# Antibody Fv design against dihydrodipicolinate reductase

Target, dihydrodipicolinate reductase: MKNAFVGGLLAIMSAAPAAAQDYRPVTDKAEFLSLLAGKNLSNRLYAVNLAVSPDGTIAGTGAGWDITGTWSWQDGFFCREMSWGGDPIPYNCQLVEVAGNDMRFTIDQGAGDSASFRLR

Starting Fv: VH: QVQLVQSGAEVKKPGASVKVSCKASGYNFTSNSINWVRQAPGQGLEWMGWINPKNGNTNYAQKVQGRVTMTADTSTSTAYMDLRSLRSDDTAVYYCARPILNESPGDPDVWGQGTTVTVSS VL: DIVMTQTPLSLSVTPGQPASISCKSSQSLRFADFPELLYWYLQKPGQPPQLLIYKVSDRYSGVPDRFSGSGSGTDFTLKISRVEAEDVGIYYCMQPLAAPYTFGQGTKVEIK

Backbone model:
Amino acid sequence: MKNAFVGGLLAIMSAAPAAAQDYRPVTDKAEFLSLLAGKNLSNRLYAVNLAVSPDGTIAGTGAGWDITGTWSWQDGFFCREMSWGGDPIPYNCQLVEVAGNDMRFTIDQGAGDSASFRLR
Amino acid sequence: QVQLVQSGAEVKKPGASVKVSCKASGYNFTSNSINWVRQAPGQGLEWMGWINPKNGNTNYAQKVQGRVTMTADTSTSTAYMDLRSLRSDDTAVYYCARPILNESPGDPDVWGQGTTVTVSS
Amino acid sequence: DIVMTQTPLSLSVTPGQPASISCKSSQSLRFADFPELLYWYLQKPGQPPQLLIYKVSDRYSGVPDRFSGSGSGTDFTLKISRVEAEDVGIYYCMQPLAAPYTFGQGTKVEIK
Repeated sequence: MKNAFVGGLLAIMSAAPAAAQDYRPVTDKAEFLSLLAGKNLSNRLYAVNLAVSPDGTIAGTGAGWDITGTWSWQDGFFCREMSWGGDPIPYNCQLVEVAGNDMRFTIDQGAGDSASFRLR
Repeated sequence: QVQLVQSGAEVKKPGASVKVSCKASGYNFTSNSINWVRQAPGQGLEWMGWINPKNGNTNYAQKVQGRVTMTADTSTSTAYMDLRSLRSDDTAVYYCARPILNESPGDPDVWGQGTTVTVSS
Repeated sequence: DIVMTQTPLSLSVTPGQPASISCKSSQSLRFADFPELLYWYLQKPGQPPQLLIYKVSDRYSGVPDRFSGSGSGTDFTLKISRVEAEDVGIYYCMQPLAAPYTFGQGTKVEIK
């Protein structure tokens, strides 16, 4: 005996599906700093909150541990190294992309994995 | 000696509240968040939330959001978990825990001994 | 929520033989080049959990070298090269990366 729940069911598309965001590269340091505009990089799902300061410092928290680090802008990339609860995150240059209030950082100059943040 | 020592067992009726304490000793209390994890009889481990004693920030599991308050008293190095509107399915052993990201001398991963909370009518 | 799925849920091992426990996450634990946060705990009968492995493969101090962790992304493994009587208990994987922090269901390891 098979149960069938077929018939009459309306496909409810009450919210637009998560569309691919229209990210664009940010290769100019001055534009990068302007987009930050004193806001933090926030990812609330992973409990990450970072202040990227114009003086080349990074400070914040991730998953309940402190993050500290330094950054520079090199050849159109955001290059940084950090300490996360005392654990080193090695120097890496990242492609920066923006879509509205969202910013995405892709390691190995865009070839590797990404992390996305909300500007807050 | 690094320790988390919890308050004793509690028996409660549905609708009541319970407040479990977790006293830390032997390390810098504000260095890491205190997590609360519970285990119903014969079941696995369920994370309830954490509190950062340095700044009082919290993060609660959705399942207990609205019924739980986690606090920390840095003057006594004690974390508290207050669970309200108790139900029978809140019957569990409640642990406080201090997980690590990096291992440092004098800063170990440590769990409290557990506090049994029984909710029955 | 990131669901952590352990297999097997129960394991009966002859002393001195190896054991292997799988943990699969419903989402990748990779976040750019941050260390992957995958932890293994042992809960011995009547005791709170104790840390064995953190960040996938880092052995906690005092944990014997017969315990090893490996994996990446969504697939992780705890291995015990030679099970001893003191290894009896329930093993949990856990991710403290994305709230809510989640545990696997547990794998009960017994000596036969």

All structures and binding effects here are computed rather than measured, and may be mistaken.

## The light-chain loops and CDR-H3

The mutant carrying L:Asp33Ile + L:Phe34Leu is predicted to bind far worse than the starting design (H: and L: mark binder chains, target residues have no prefix, and each chain is numbered sequentially). In CDR-L1, L:Asp33 forms a salt bridge with Arg80, which isoleucine cannot replace. L:Phe34 lies against Ile67, Met82, Trp84 and Ile89, whereas the smaller leucine reaches only Trp84.

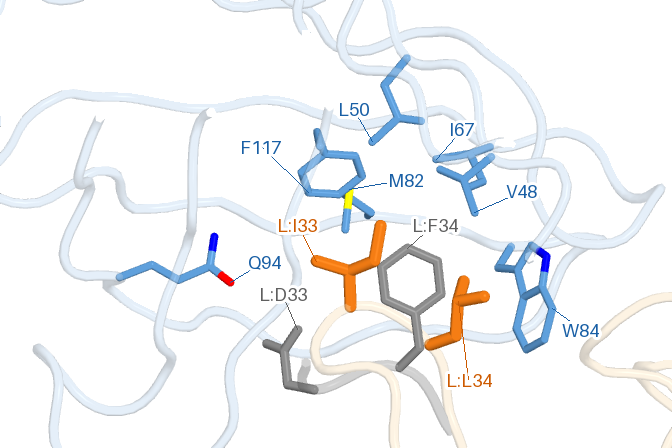
L:Asp33Ile + L:Phe34Leu near Met82, Trp84 and Phe117, with old side chains gray, new ones orange and target residues blue. Only one of the repeated predictions is pictured each time, with dashes for its possible hydrogen bonds; the text follows the consensus of the predictions, so the two can differ.

With L:Leu37Tyr + L:Leu97Asp, the expected grip is much poorer than at the start. The leucines cover Trp84 and Tyr46, respectively. Added bulk or charge may suit these aromatic surfaces badly, but the mutant has no reliable pose to confirm this.

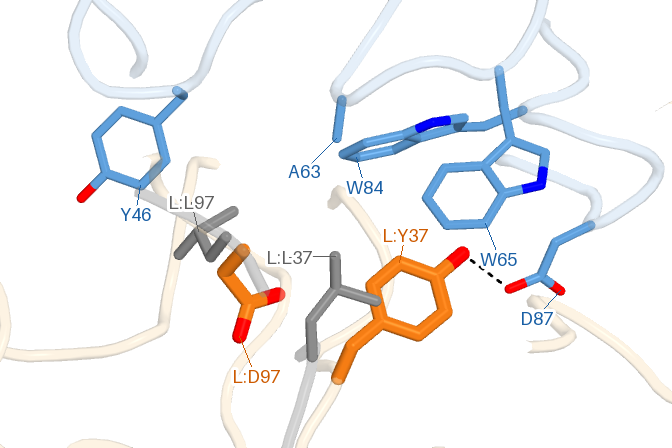
L:Leu37Tyr + L:Leu97Asp with Tyr46, Trp65 and Trp84.

When H:Asn102Arg + L:Phe31Val is introduced, the modelled complex is weaker. In CDR-H3, arginine moves a hydrogen bond from the backbone of Gly85 to that of Gly86. Valine keeps Tyr46 but lacks the phenyl ring's reach to Asn43, Ala115 and Phe117.

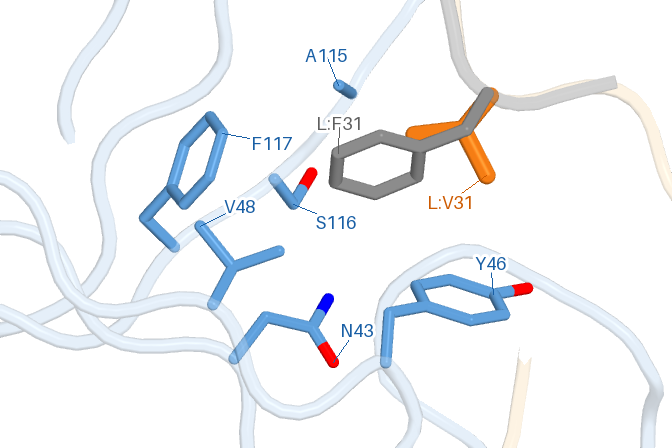
L:Phe31Val with Asn43, Tyr46, Ala115 and Phe117.

L:Phe31Thr + L:Leu37Met would be expected to compromise binding severely. It removes the same ring and puts a more flexible side chain in place of the leucine on Trp84. The mutant cannot be placed with confidence, so its contacts are unknown.

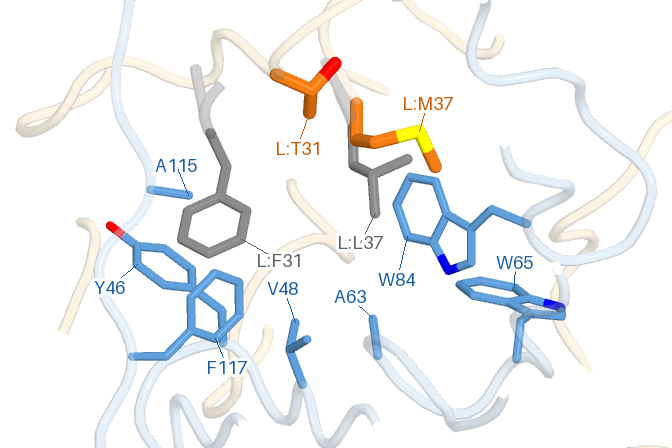
L:Phe31Thr + L:Leu37Met overlaid on the earlier pose, near Tyr46, Trp84 and Phe117.

For L:Asp33Thr + L:Phe34Ile, the prediction flags a large affinity loss. No dependable pose emerges, but losing both the charge facing Arg80 and the ring beside Trp84 is again a plausible cause.

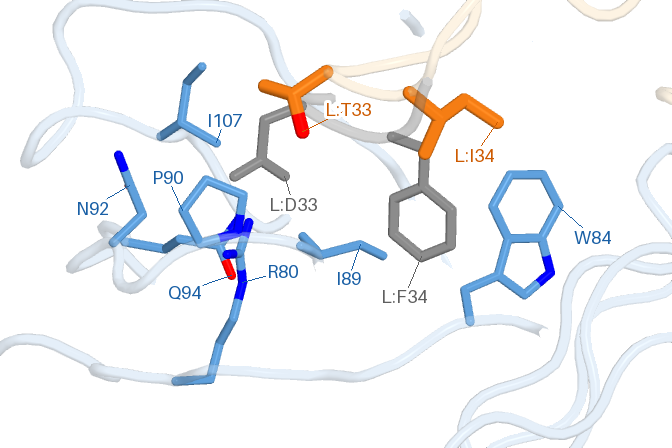
L:Asp33Thr + L:Phe34Ile with Arg80, Trp84 and Ile89.

The mutant carrying H:Leu101Val + L:Leu37Ile is predicted to underperform the start. H:Leu101 rests on Trp65, Trp84 and Gly85, while the shorter valine meets only Gly64. L:Ile37 still touches Trp84, which points toward the heavy-chain change without isolating it.

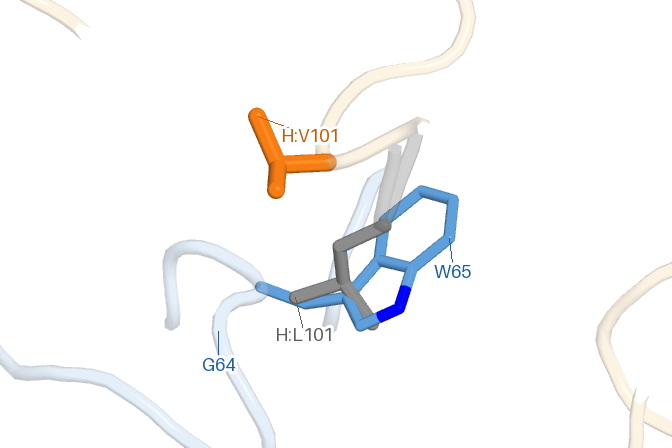
H:Leu101Val near Gly64 and Trp65, with the old binder overlaid on the new pose.

With L:Pro35Leu + L:Leu37Phe, the computed hold on the target is far weaker. Both original residues contact Trp84, and the proline also meets Ile89. Its rigid ring may help shape CDR-L1, although the mutant's pose is too uncertain to tell.

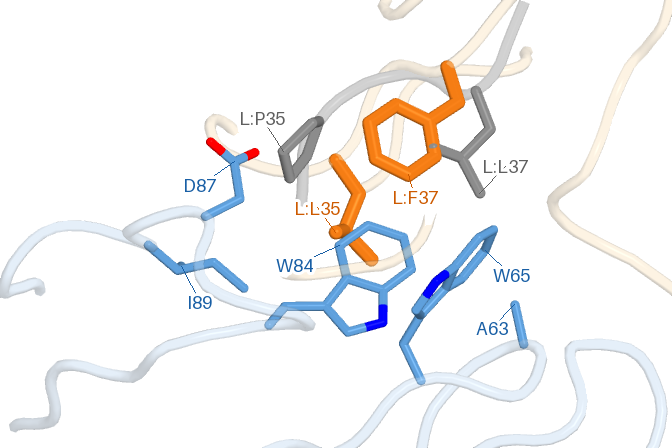
L:Pro35Leu + L:Leu37Phe overlaid on the earlier pose, near Trp84 and Ile89.

When L:Ala32Met + L:Leu97Met is introduced, the modelled complex is tighter than the starting one. L:Ala32 offers a backbone hydrogen bond to Ser114; methionine gives this up and extends across Phe105, Ile107, Ala115 and Phe117. In CDR-L3, L:Met97 retains the Tyr46 contact. Burying more hydrophobic surface probably helps, though neither change is tested alone. Both carry forward in the best design so far.

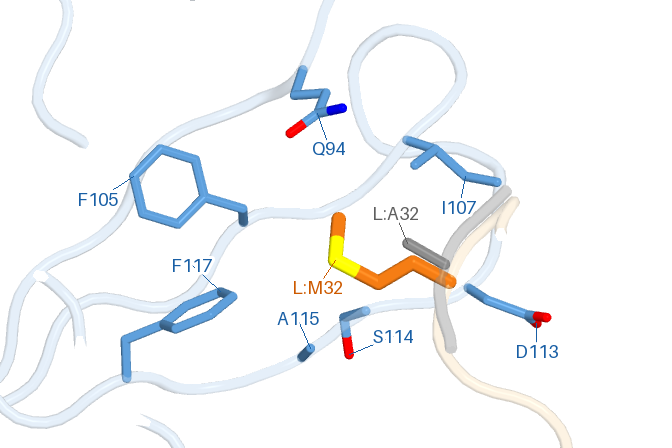
L:Ala32Met with Phe105, Ile107, Ala115 and Phe117.

## The heavy-chain loops and CDR-L1

H:Leu101Phe + L:Phe31Asn would be expected to impair binding greatly relative to this new design. H:Phe101 keeps the leucine's partners, but the small, polar L:Asn31 loses Val48, Ala115 and Phe117. The binder also shifts, and a salt bridge between H:Lys54 and Asp66 breaks.

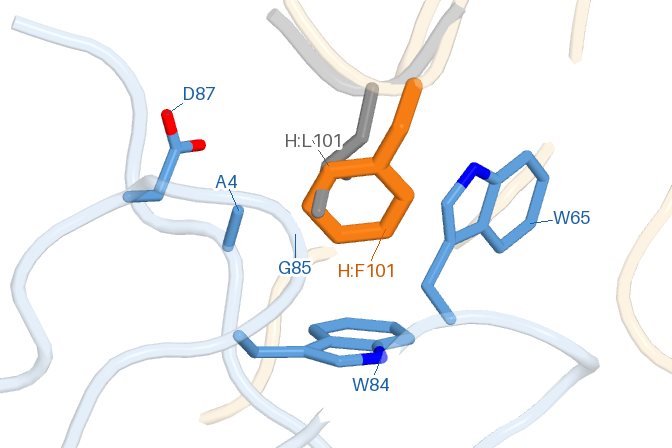
H:Leu101Phe with Trp65, Trp84, Gly85 and Asp87.

For H:Asn35Val + H:Trp50His, the prediction signals lower affinity. Neither original residue touches the target steadily at this stage, and the histidine only grazes Gly64. Elsewhere, L:Pro35 loses Ile89 while L:Met97 gains Trp84, so the contacts offer no clear explanation.

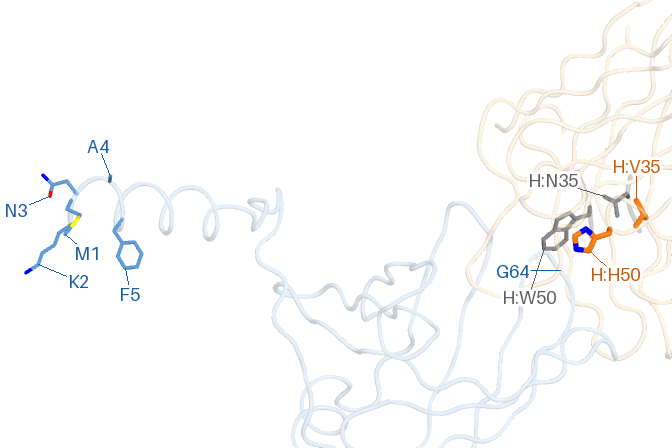
H:Asn35Val + H:Trp50His with Gly64 and the target's N-terminal residues.

The mutant carrying L:Phe31Met + L:Asp33Asn is predicted to fall short of the best design so far. Methionine preserves much of the ring's packing but misses Phe117. Asparagine hydrogen-bonds to Arg80 and the Pro90 backbone, yet lacks the charge for a salt bridge. Even these conservative replacements appear insufficient as a pair.

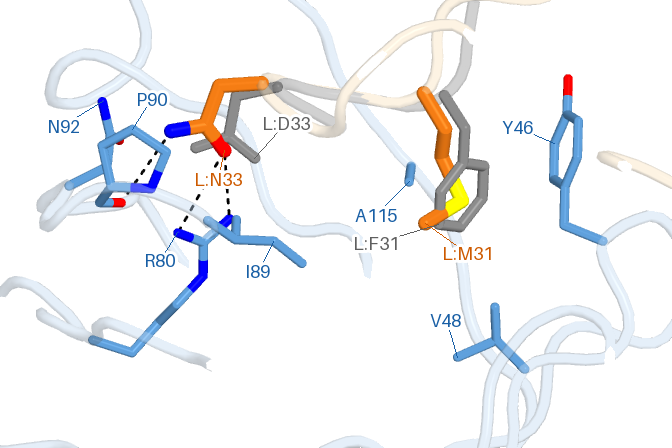
L:Phe31Met + L:Asp33Asn with Tyr46, Val48, Arg80 and Pro90.

With H:Asn102Arg + L:Pro35Val, the expected grip is far worse. Arginine gains a salt bridge with Asp87, but valine loses Ile89 and the binder moves. L:Phe31 leaves Ala115 and Phe117, L:Met32 leaves Phe105, and L:Asp33 approaches the similarly charged Asp113. Disruption of CDR-L1 seems to outweigh the new charge pair.

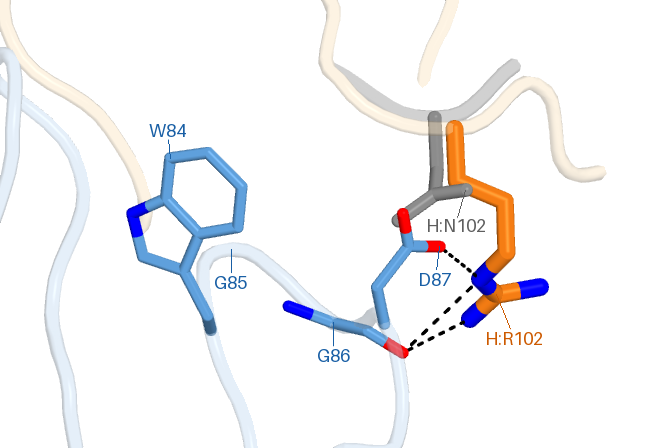
H:Asn102Arg with Trp84, Gly86 and Asp87.

When H:Ile100Ala + L:Ser28Leu is introduced, computed binding is about the same. Heavy-chain position 100 only brushes Trp65 with either side chain, and light-chain position 28 loses a marginal contact with Tyr46. Both appear peripheral, and neither change is kept.

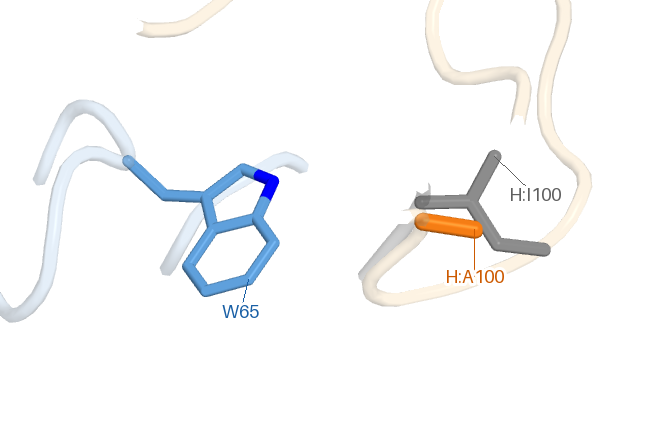
H:Ile100Ala with Trp65.

H:Asn52His + L:Asp33Glu would be expected to weaken binding sharply. In CDR-H2, histidine adds packing against Thr61 and a hydrogen bond to Asp66. Glutamate keeps the Arg80 bridge and bonds to Asn92, but its longer side chain brings negative charge near Asp108. L:Phe31 also loses Val48, and L:Met32 loses Phe105 and Phe117, suggesting that length matters here as well as charge.

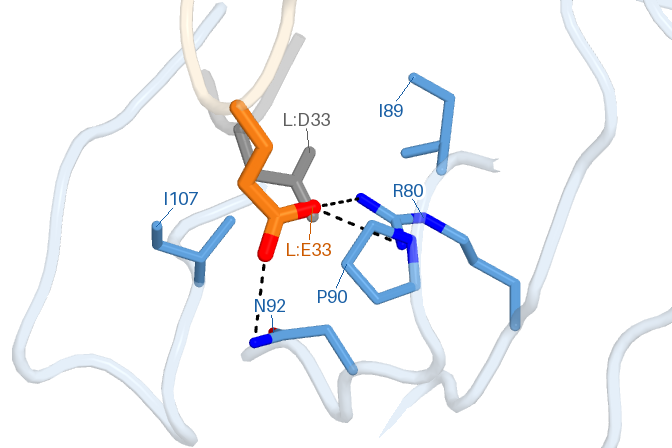
L:Asp33Glu with Arg80, Asn92 and Ile107.

## The surfaces around Leu45 and Trp65

For H:Asn52Tyr + L:Ala99Ile, the prediction indicates an affinity gain. H:Asn52 has no stable target partner, whereas tyrosine lies against Thr61 and hydrogen-bonds to Asp66. L:Ala99 scarcely reaches Leu45; the larger isoleucine packs against Leu45 and Ala47 and makes a backbone hydrogen bond with Leu45. Either change could contribute, and both are kept.

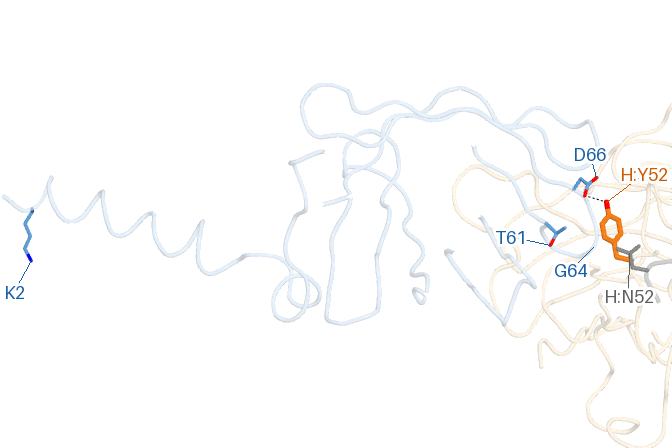
H:Asn52Tyr with Thr61, Gly64 and Asp66.

The mutant carrying H:Pro99Leu + L:Arg30Lys is predicted to outperform that design. H:Pro99 only skims Trp65, while the leucine's backbone hydrogen-bonds to it, perhaps because removing proline frees the main chain. L:Pro96 also settles against Trp65. Light-chain position 30 makes only faint contact with Tyr46 before and after. The pair carries forward.

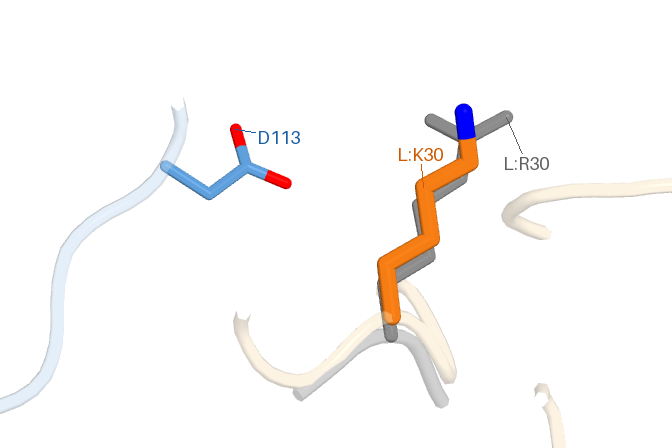
L:Arg30Lys with Asp113.

With L:Met97Leu + L:Ile99Ala, the modelled grip is weaker than in the best design so far. Both changes restore starting residues. Leucine holds Tyr46 but loses Trp84, while alanine keeps the backbone bond to Leu45 but loses the packing against Leu45 and Ala47. Side-chain coverage by CDR-L3 therefore seems to matter beyond that bond.

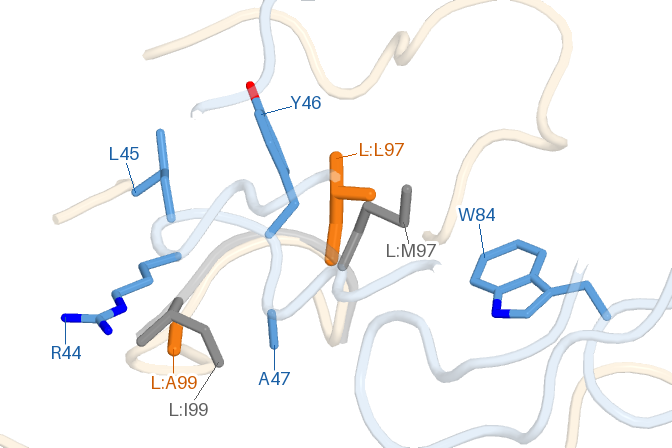
L:Met97Leu + L:Ile99Ala with Leu45, Tyr46, Ala47 and Trp84.

## The whole interface

The best design overall carries H:Asn52Tyr + H:Pro99Leu + L:Arg30Lys + L:Ala32Met + L:Leu97Met + L:Ala99Ile. It is predicted to bind far better than the start, with a confidently modelled interface.

Final Fv: VH: QVQLVQSGAEVKKPGASVKVSCKASGYNFTSNSINWVRQAPGQGLEWMGWIYPKNGNTNYAQKVQGRVTMTADTSTSTAYMDLRSLRSDDTAVYYCARLILNESPGDPDVWGQGTTVTVSS VL: DIVMTQTPLSLSVTPGQPASISCKSSQSLKFMDFPELLYWYLQKPGQPPQLLIYKVSDRYSGVPDRFSGSGSGTDFTLKISRVEAEDVGIYYCMQPMAIPYTFGQGTKVEIK

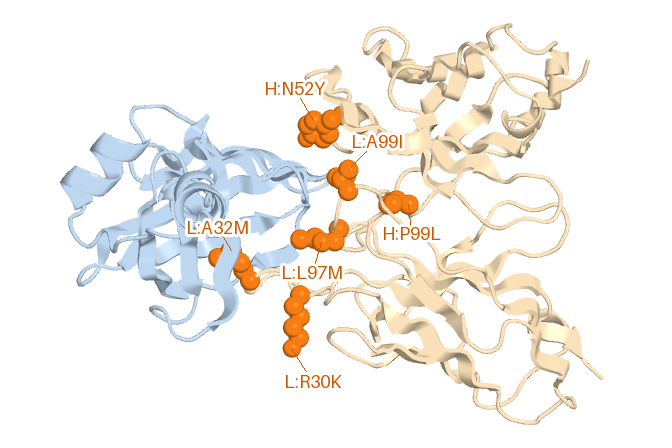
The final complex, with the target pale blue, the binder pale orange and side chains that differ from the start as orange spheres.

The predictions favor a binder whose CDR-L1 combines broad hydrophobic packing with a well-placed charge. L:Phe31 supplies a ring against Tyr46, Val48 and Phe117, and L:Phe34 another against Met82, Trp84 and Ile89. The long, nonpolar L:Met32 reaches Phe105 and Ile107, the short, acidic L:Asp33 pairs with Arg80, and L:Pro35 and L:Leu37 cover Trp84.

Around this loop, they favor sizeable hydrophobic side chains: L:Met97 on Tyr46 and Trp84, L:Ile99 on Leu45 and Ala47, and H:Leu101 on Trp65 and Trp84. Polar contacts complete the interface, with the H:Leu99 backbone bonding to Trp65, H:Tyr52 and H:Lys54 engaging Asp66, and L:Lys55 pairing with Asp87.

Because every mutant combines changes, these preferences remain inferences. The predictions argue against removing the CDR-L1 aromatic rings, neutralizing or lengthening L:Asp33, replacing L:Pro35 or L:Leu37, and shortening H:Leu101 or L:Ile99. They also disfavor new polar contacts that come at the cost of hydrophobic packing by CDR-L1.